# Mutations in a helical minibinder against a Burkholderiaceae DUF2288 protein

A phenylalanine, set on a helix among charged side chains and near a pair of strand valines, marks the binding site on the target, a DUF2288 domain-containing protein from Burkholderiaceae. A 74-residue minibinder meets this site with two helices. All structures and binding outcomes described here come from computation, and none has been measured.

Target sequence: MALTVVPSPHAMSSNTPPSASHSPLYLNLLGETAKIDWCDLERFFAQGKLLSVARDLDLVSVAEAIASDDKEQVTRWLSAGHVERMQAGTAQDYATRNPELWAVVVSPWVCVQARS

Starting binder sequence: SKEKKLEELVKEYEPMFEKREREIKELKALESLYKSAGAPEELIRKVSSKVSDKEKIRRMEMTNFEHDAKMILQ

Predicted starting complex, target first:
């Protein structure tokens, strides 16, 4: 995880915005993000607790926005289809292919992203 | 009743807790074996990473169980 630490900003201080993505909440959620197999998520799918996160989003940033009740950002992702309640087709695909999945919990939700 | 609902919740989650306990126990035993046998550090780190992931999943499952139990008891 040291390689994910925000780089020193002094070389870029004149026009580099502060990094807000590395808050204490973000770092905590990053540390609780786990690689997981579909068979261990299947029950959460049945309970309606899974949120699918688009491959090009940062899973931890999405979890952070949900945990901090950032309704405007979450609404934007939902409207764009980049975050959604996991669909049955997606669940069936994961059950068939067993792709590499990453998950982090923001109670009562489990945010899930496939690498492939 | 709240007591019956709580019993049903425990039975629903019990297989998940048992699976996680077994997996973590087996991986920790493997990790210990590798360390005592002088396995390469990379191999040990891979097993330790698997232990870490399973422990995170266990916490995830416990958090969801605690939420559901709280909803029954309120």
């Amino acid at each position: 995880m040291a390689l994910t630490v925000v780089p020193s900003p002094h070389a870029m201080s004149s026009n580099t915005p502060p990094s807000a993505s590395h808050s204490p909440l973000y770092l905590n959620l990053l540390g609780e993000t786990a690689k997981i197999d579909w068979c261990d998520l299947e029950r959460f799918f049945a309970q309606g607790k899974l949120l699918s996160v688009a491959r090009d989003l940062d899973l931890v940033s999405v979890a952070e926005a949900i945990a901090s009740d950032d309704k405007e950002q979450v609404t934007r992702w939902l409207s764009a289809g980049h975050v959604e309640r996991m669909q049955a087709g997606t669940a069936q695909d994961y059950a068939t292919r067993n792709p590499e999945l990453w998950a982090v919990v923001v109670s009562p939700w489990v945010c899930v992203q496939a690498r492939s | 009743s709240k007591e019956k609902k709580l019993e049903e919740l425990v039975k629903e989650y019990e297989p998940m807790f048992e699976k996680r306990e077994r997996e973590i126990k087996e991986l920790k035993a493997l990790e210990s074996l590798y360390k005592s046998a002088g396995a390469p550090e990379e191999l040990i780190r891979k097993v330790s990473s698997k232990v870490s992931d399973k422990e995170k999943i266990r916490r995830m499952e416990m958090t969801n169980f605690e939420h559901d139990a709280k909803m029954i008891l309120q």

In the starting model, binder helix 1 faces target Asp40, Arg43 and Phe44. Helix 2 runs from the target's Gly31 to Ile36 segment, past Phe44 and Val105, toward Lys49 and Pro108. Each candidate carries mutations in the binder and is compared with the parent sequence, meaning the best design up to that point.

## Helix 2 along the target's loop and strand

Candidate 1 changes lysine 56 to alanine and is a far poorer predicted binder. In the parent, Lys56 hydrogen bonds to the backbone of target Gly31 and Thr33 and lies against Gly31, Glu32 and Ala34. Alanine has neither the reach nor the donor group for this, which may be why the candidate cannot be placed reliably on the target.

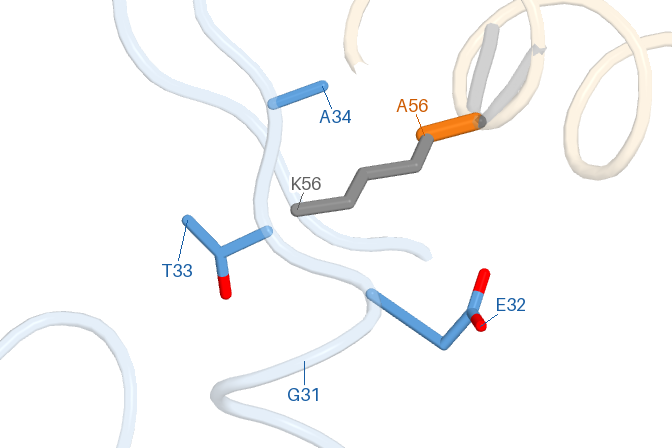
Lysine 56 to alanine, overlaid on the parent pose, with the old side chain in gray, the new one in orange and target Gly31 to Ala34 in blue. Here and below, any dashes link polar atoms that lie close in one sampled model; the text counts only contacts that most of the models share.

Candidate 2 combines lysine 56 to asparagine with aspartate 68 to tryptophan, and predicted binding is much weaker. No dependable pose emerges. Asparagine is probably too short to reach the target loop as lysine does, while tryptophan cannot keep the salt bridge from binder Asp68 to target Lys49. Either mutation, or both, could be responsible.

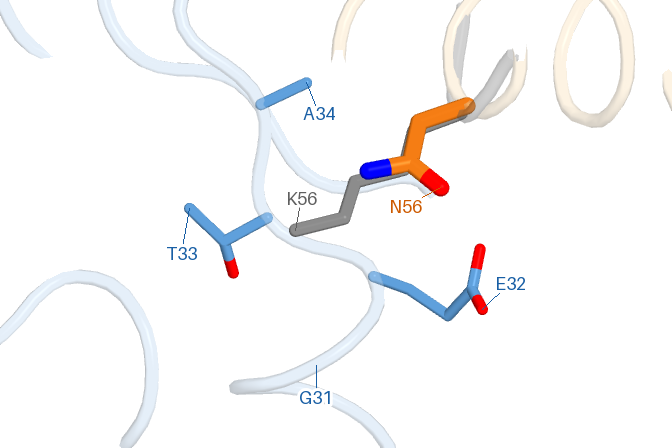
Lysine 56 to asparagine, overlaid on the parent pose beside target Gly31, Glu32, Thr33 and Ala34.

Candidate 3, aspartate 53 to glutamate, is a much poorer predicted binder. The parent's Asp53 rests against target Lys35, in a strand. Glutamate keeps the charge and adds one methylene group, yet the binding arrangement becomes uncertain, suggesting that negative charge alone is not enough here.

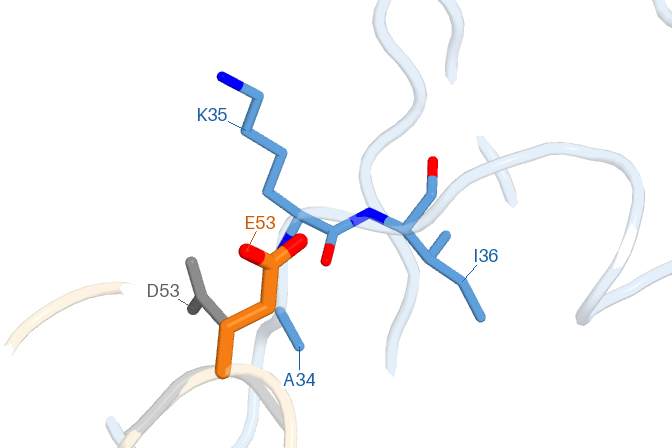
Aspartate 53 to glutamate, superimposed on the parent pose near target Ala34, Lys35 and Ile36.

Candidate 4 mutates aspartate 53 to tryptophan, which greatly weakens predicted binding. A large neutral ring replaces the small acid beside target Lys35, and the model offers no trustworthy complex. Since glutamate and tryptophan are both larger than aspartate, limited room beside the strand is one possible explanation.

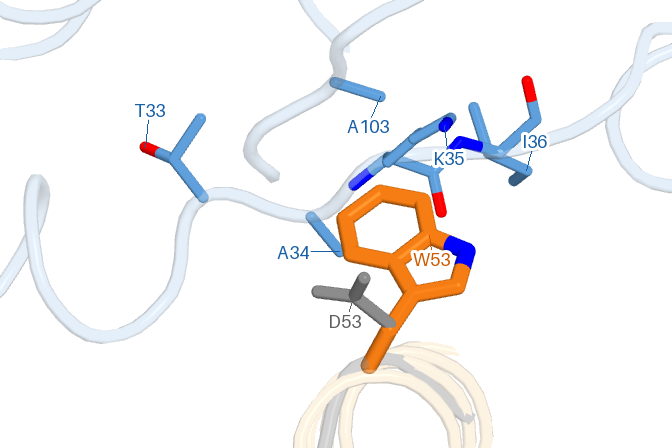
Aspartate 53 to tryptophan, laid onto the parent pose with target Thr33 to Ile36 and Ala103.

## Polar and nonpolar contacts across both helices

Candidate 5 changes glutamate 12 to histidine, and its predicted binding is far weaker. On helix 1 of the parent, Glu12 lies against target Arg43 and forms a salt bridge with it. A mostly neutral histidine cannot supply that charge pairing, a plausible reason why the binder's placement becomes unclear.

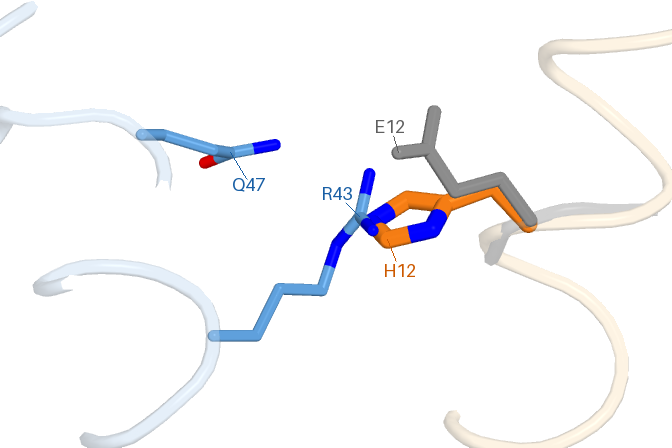
Glutamate 12 to histidine, overlaid on the parent pose beside target Arg43 and Gln47.

Candidate 6, isoleucine 57 to valine, is a far poorer predicted binder. Binder Ile57, on helix 2, makes a hydrophobic contact with target Ile36. Valine is one carbon smaller and may fall short of it. With no reliable pose to inspect, however, the contacts do not fully explain so large an effect.

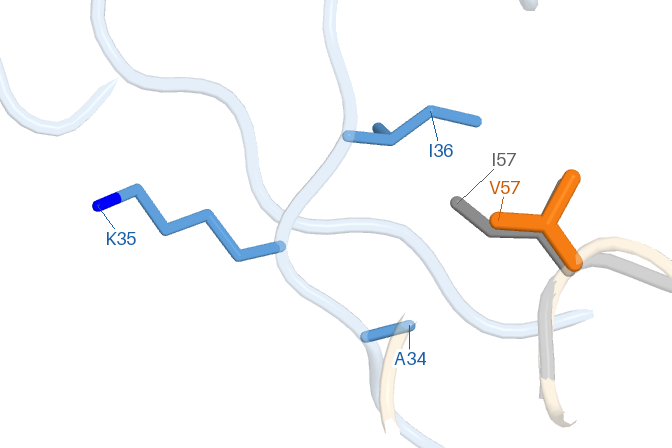
Isoleucine 57 to valine, superimposed on the parent pose near target Ala34, Lys35 and Ile36.

Candidate 7 pairs methionine 16 to glutamine with lysine 56 to histidine, and predicted binding falls sharply. The parent's Met16 sits against target Arg43 and Phe44, where a polar amide may be less suitable. Histidine, meanwhile, probably cannot reproduce the hydrogen bonds from Lys56 to the target backbone. The complex is poorly defined, and this candidate cannot separate the two effects.

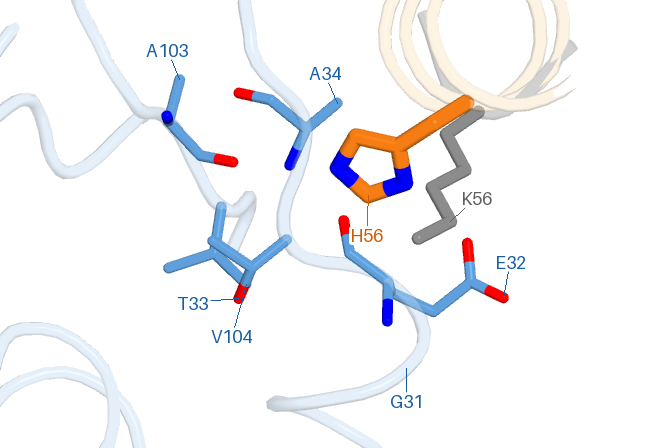
Lysine 56 to histidine, laid onto the parent pose with target Gly31 to Ala34, Ala103 and Val104.

Candidate 8 mutates lysine 56 to glutamine, giving a much poorer predicted binder. Glutamine is longer than asparagine and can donate hydrogen bonds, but the model still finds no convincing pose. The backbone carbonyls of target Gly31 and Thr33 may call for lysine's full reach, its positive charge, or both.

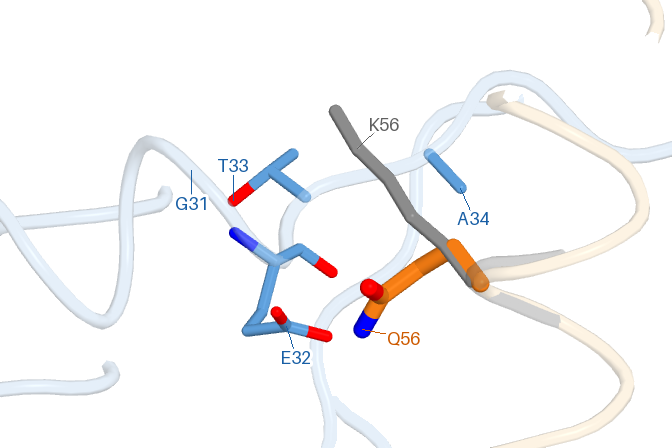
Lysine 56 to glutamine, overlaid on the parent pose beside target Gly31 to Ala34.

Candidate 9 changes glutamate 12 to lysine, and predicted binding is far weaker. The mutation puts a positive charge where the parent has an acid paired with target Arg43, and the pose becomes unreliable. Repulsion could contribute, but histidine also fares badly here, so loss of the salt bridge is the simpler shared explanation.

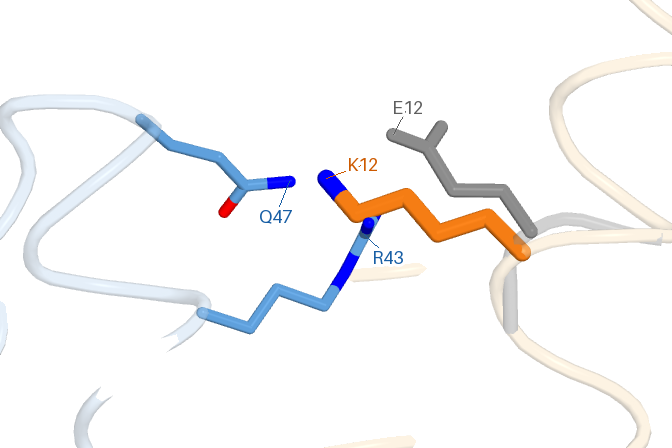
Glutamate 12 to lysine, superimposed on the parent pose near target Arg43 and Gln47.

Candidate 10, arginine 59 to leucine, has much weaker predicted binding. Binder Arg59 lies about one helical turn from Lys56 and forms a salt bridge with target Glu32. Leucine suits a helix but cannot pair with a carboxylate, which probably contributes to the lack of a well-defined complex.

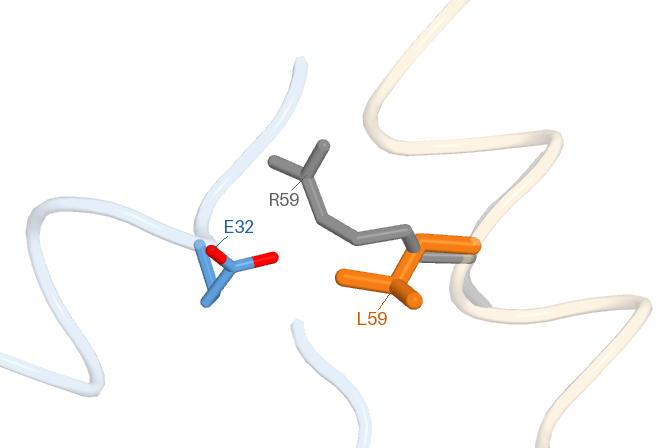
Arginine 59 to leucine, laid onto the parent pose next to target Glu32.

Candidate 11 carries lysine 56 to histidine alone and is a far poorer predicted binder. Its placement is uncertain even with binder Met16 intact, so histidine is enough to cause a large loss. Alanine, asparagine, glutamine and histidine all lack lysine's long chain and terminal ammonium group, which appear well matched to the target backbone at Gly31 and Thr33.

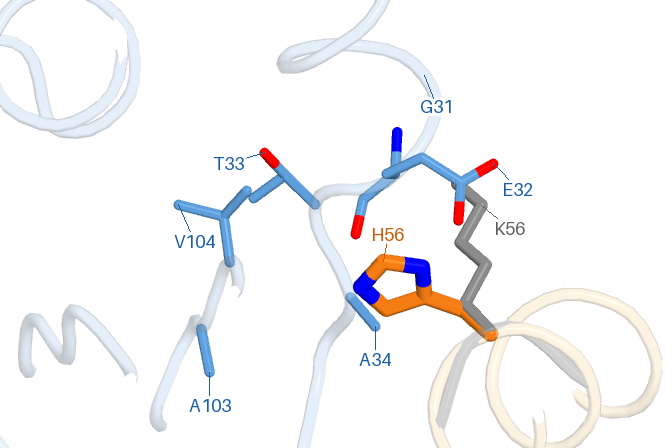
Lysine 56 to histidine, overlaid on the parent pose near target Gly31 to Ala34, Ala103 and Val104.

Candidate 12 combines arginine 20 to lysine with aspartate 68 to asparagine, and predicted binding weakens greatly. In the parent, Arg20 lies against target Asp40 in a salt bridge, while Asp68 pairs with target Lys49. Lysine keeps the charge but lacks arginine's broad guanidinium group, and asparagine keeps aspartate's shape without its charge. Either difference might account for the unsettled pose.

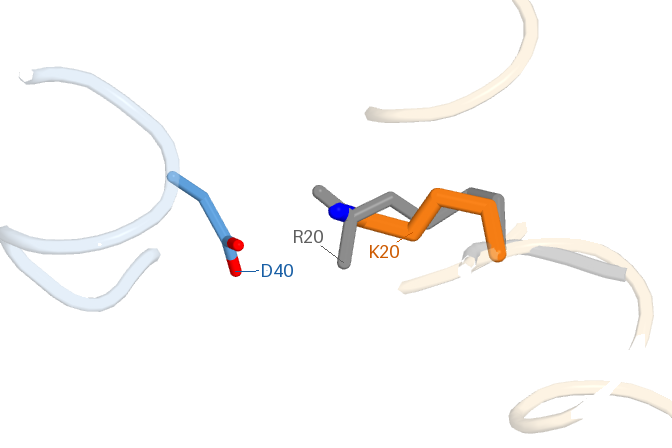
Arginine 20 to lysine, superimposed on the parent pose beside target Asp40.

Candidate 13 changes lysine 19 to histidine and aspartate 53 to tryptophan, yielding a much poorer predicted binder. No reliable complex is found. Histidine probably gives up the salt bridge from binder Lys19 to target Asp40, but its cost is unknown because the tryptophan is already very damaging alone. The starting design remains the parent sequence.

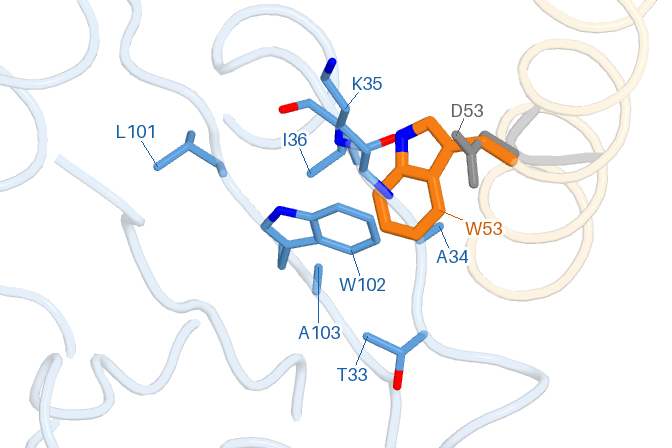
Aspartate 53 to tryptophan, laid onto the parent pose with target Thr33 to Ile36 and Leu101 to Ala103.

## Helix 2 outside the contact surface

Candidate 14 changes leucine 43 to lysine and is a far better predicted binder. Neither side chain at this binder position makes a persistent contact with the target. Further along the helix, binder Asp53 gains a hydrogen bond to the backbone of target Lys35. Lysine may act indirectly, through the binder's fold or surface charge, but the contacts do not establish a mechanism. This candidate becomes the parent sequence.

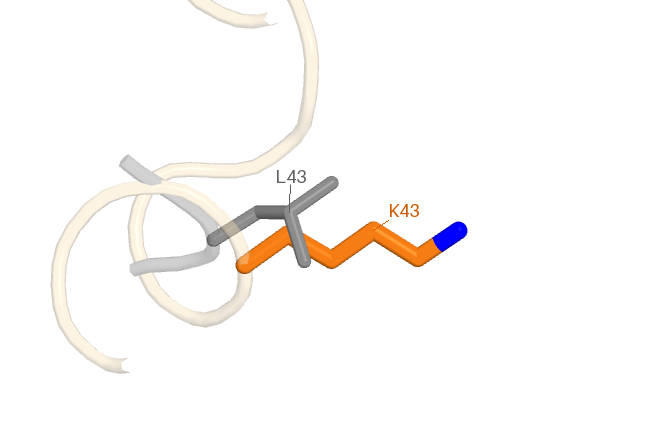
Leucine 43 to lysine in the binder, with no target residue near enough to be drawn.

## The surface around target Phe44 and Val105

Candidate 15 pairs methionine 16 to leucine with threonine 63 to isoleucine, and predicted binding is stronger. Leu16 keeps methionine's contact with target Arg43, and Ile63 meets target Val105 as threonine does. Isoleucine offers the valine a larger, fully nonpolar surface, which may help, although neither mutation is tested alone. Elsewhere, binder Asn64 now touches and hydrogen bonds to target Lys49, while binder His67 stops resting against target Ser107. Both mutations join Lys43 in the parent sequence.

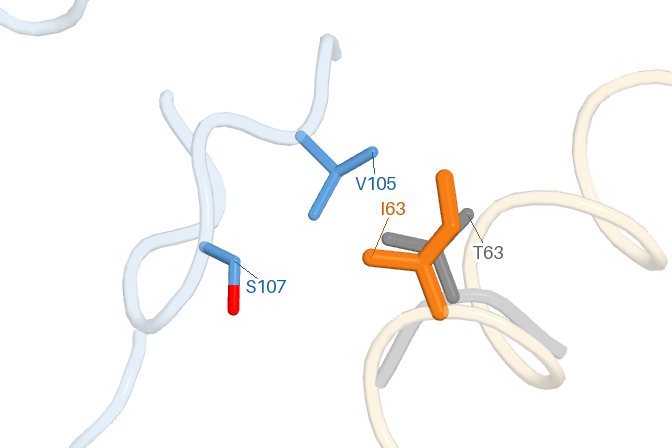
Threonine 63 to isoleucine, shown with target Val105 and Ser107.

Candidate 16 mutates asparagine 64 to leucine, and predicted binding is far stronger. In the parent, Asn64 touches target Phe44 and Lys49 and hydrogen bonds to Gln47 and Lys49. Leucine gives up those bonds and fits against target Phe44, Val105 and Val110. Covering this hydrophobic patch probably outweighs the lost polar interactions.

The surrounding contacts also shift. Binder Tyr13 now meets target Phe44, binder Glu12 gains a hydrogen bond to target Gln47, and binder Met60 exchanges its contact with target Ala103 for one with Val110. The mutation is kept.

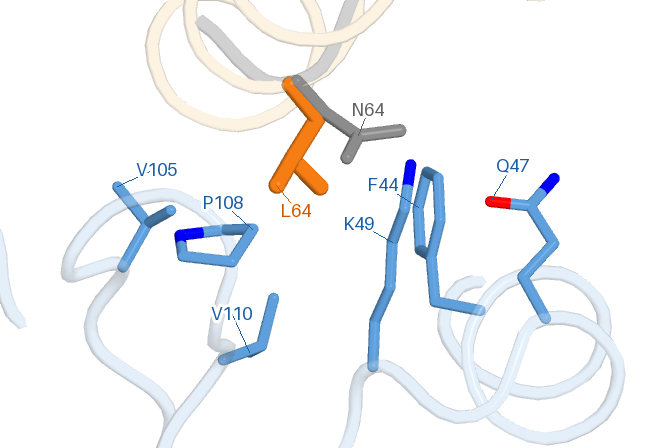
Asparagine 64 to leucine, shown with target Phe44, Gln47, Lys49, Val105, Pro108 and Val110.

## The interface as a whole

Candidate 16 is the best design overall, a far better predicted binder than the start, with a confidently modelled interface. It carries methionine 16 to leucine, leucine 43 to lysine, threonine 63 to isoleucine and asparagine 64 to leucine.

Final binder sequence: SKEKKLEELVKEYEPLFEKREREIKELKALESLYKSAGAPEEKIRKVSSKVSDKEKIRRMEMILFEHDAKMILQ

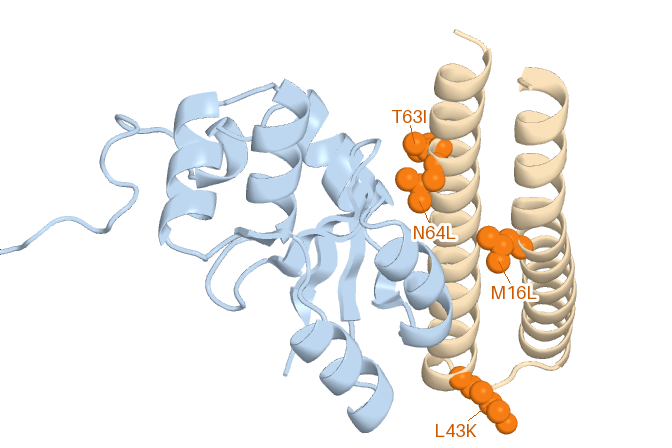
The final complex, with the target in pale blue, the binder in pale orange and the side chains that differ from the start as orange spheres.

The predictions favor a binder that covers target Phe44, Val105 and Val110 with hydrophobic side chains. Leucine at binder position 64 has the most direct support, with Tyr13, Met60 and Ile63 sharing the patch, though Ile63 is supported only jointly with Leu16. Isoleucine is preferred to valine at binder position 57, against target Ile36. Away from the interface, lysine is preferred to leucine at binder position 43.

Around this nonpolar center, the predictions favor lysine at binder position 56 for the target backbone at Gly31 and Thr33, and a compact aspartate at 53 beside target Lys35. They also favor complementary charges, with binder Glu12 facing target Arg43 and binder Arg59 facing target Glu32. Salt bridges from binder Lys19 and Arg20 to target Asp40, and from binder Asp68 to target Lys49, persist in the best design, although their separate contributions are untested.

All the large losses arise in the starting design, whose modelled pose may be easily upset, so their size may not carry over to other sequences. Within that limit, the predictions argue against shortening binder Lys56 or Ile57, enlarging Asp53, removing the charge of Glu12 or Arg59, or leaving a polar amide at position 64, where the target offers a hydrophobic surface.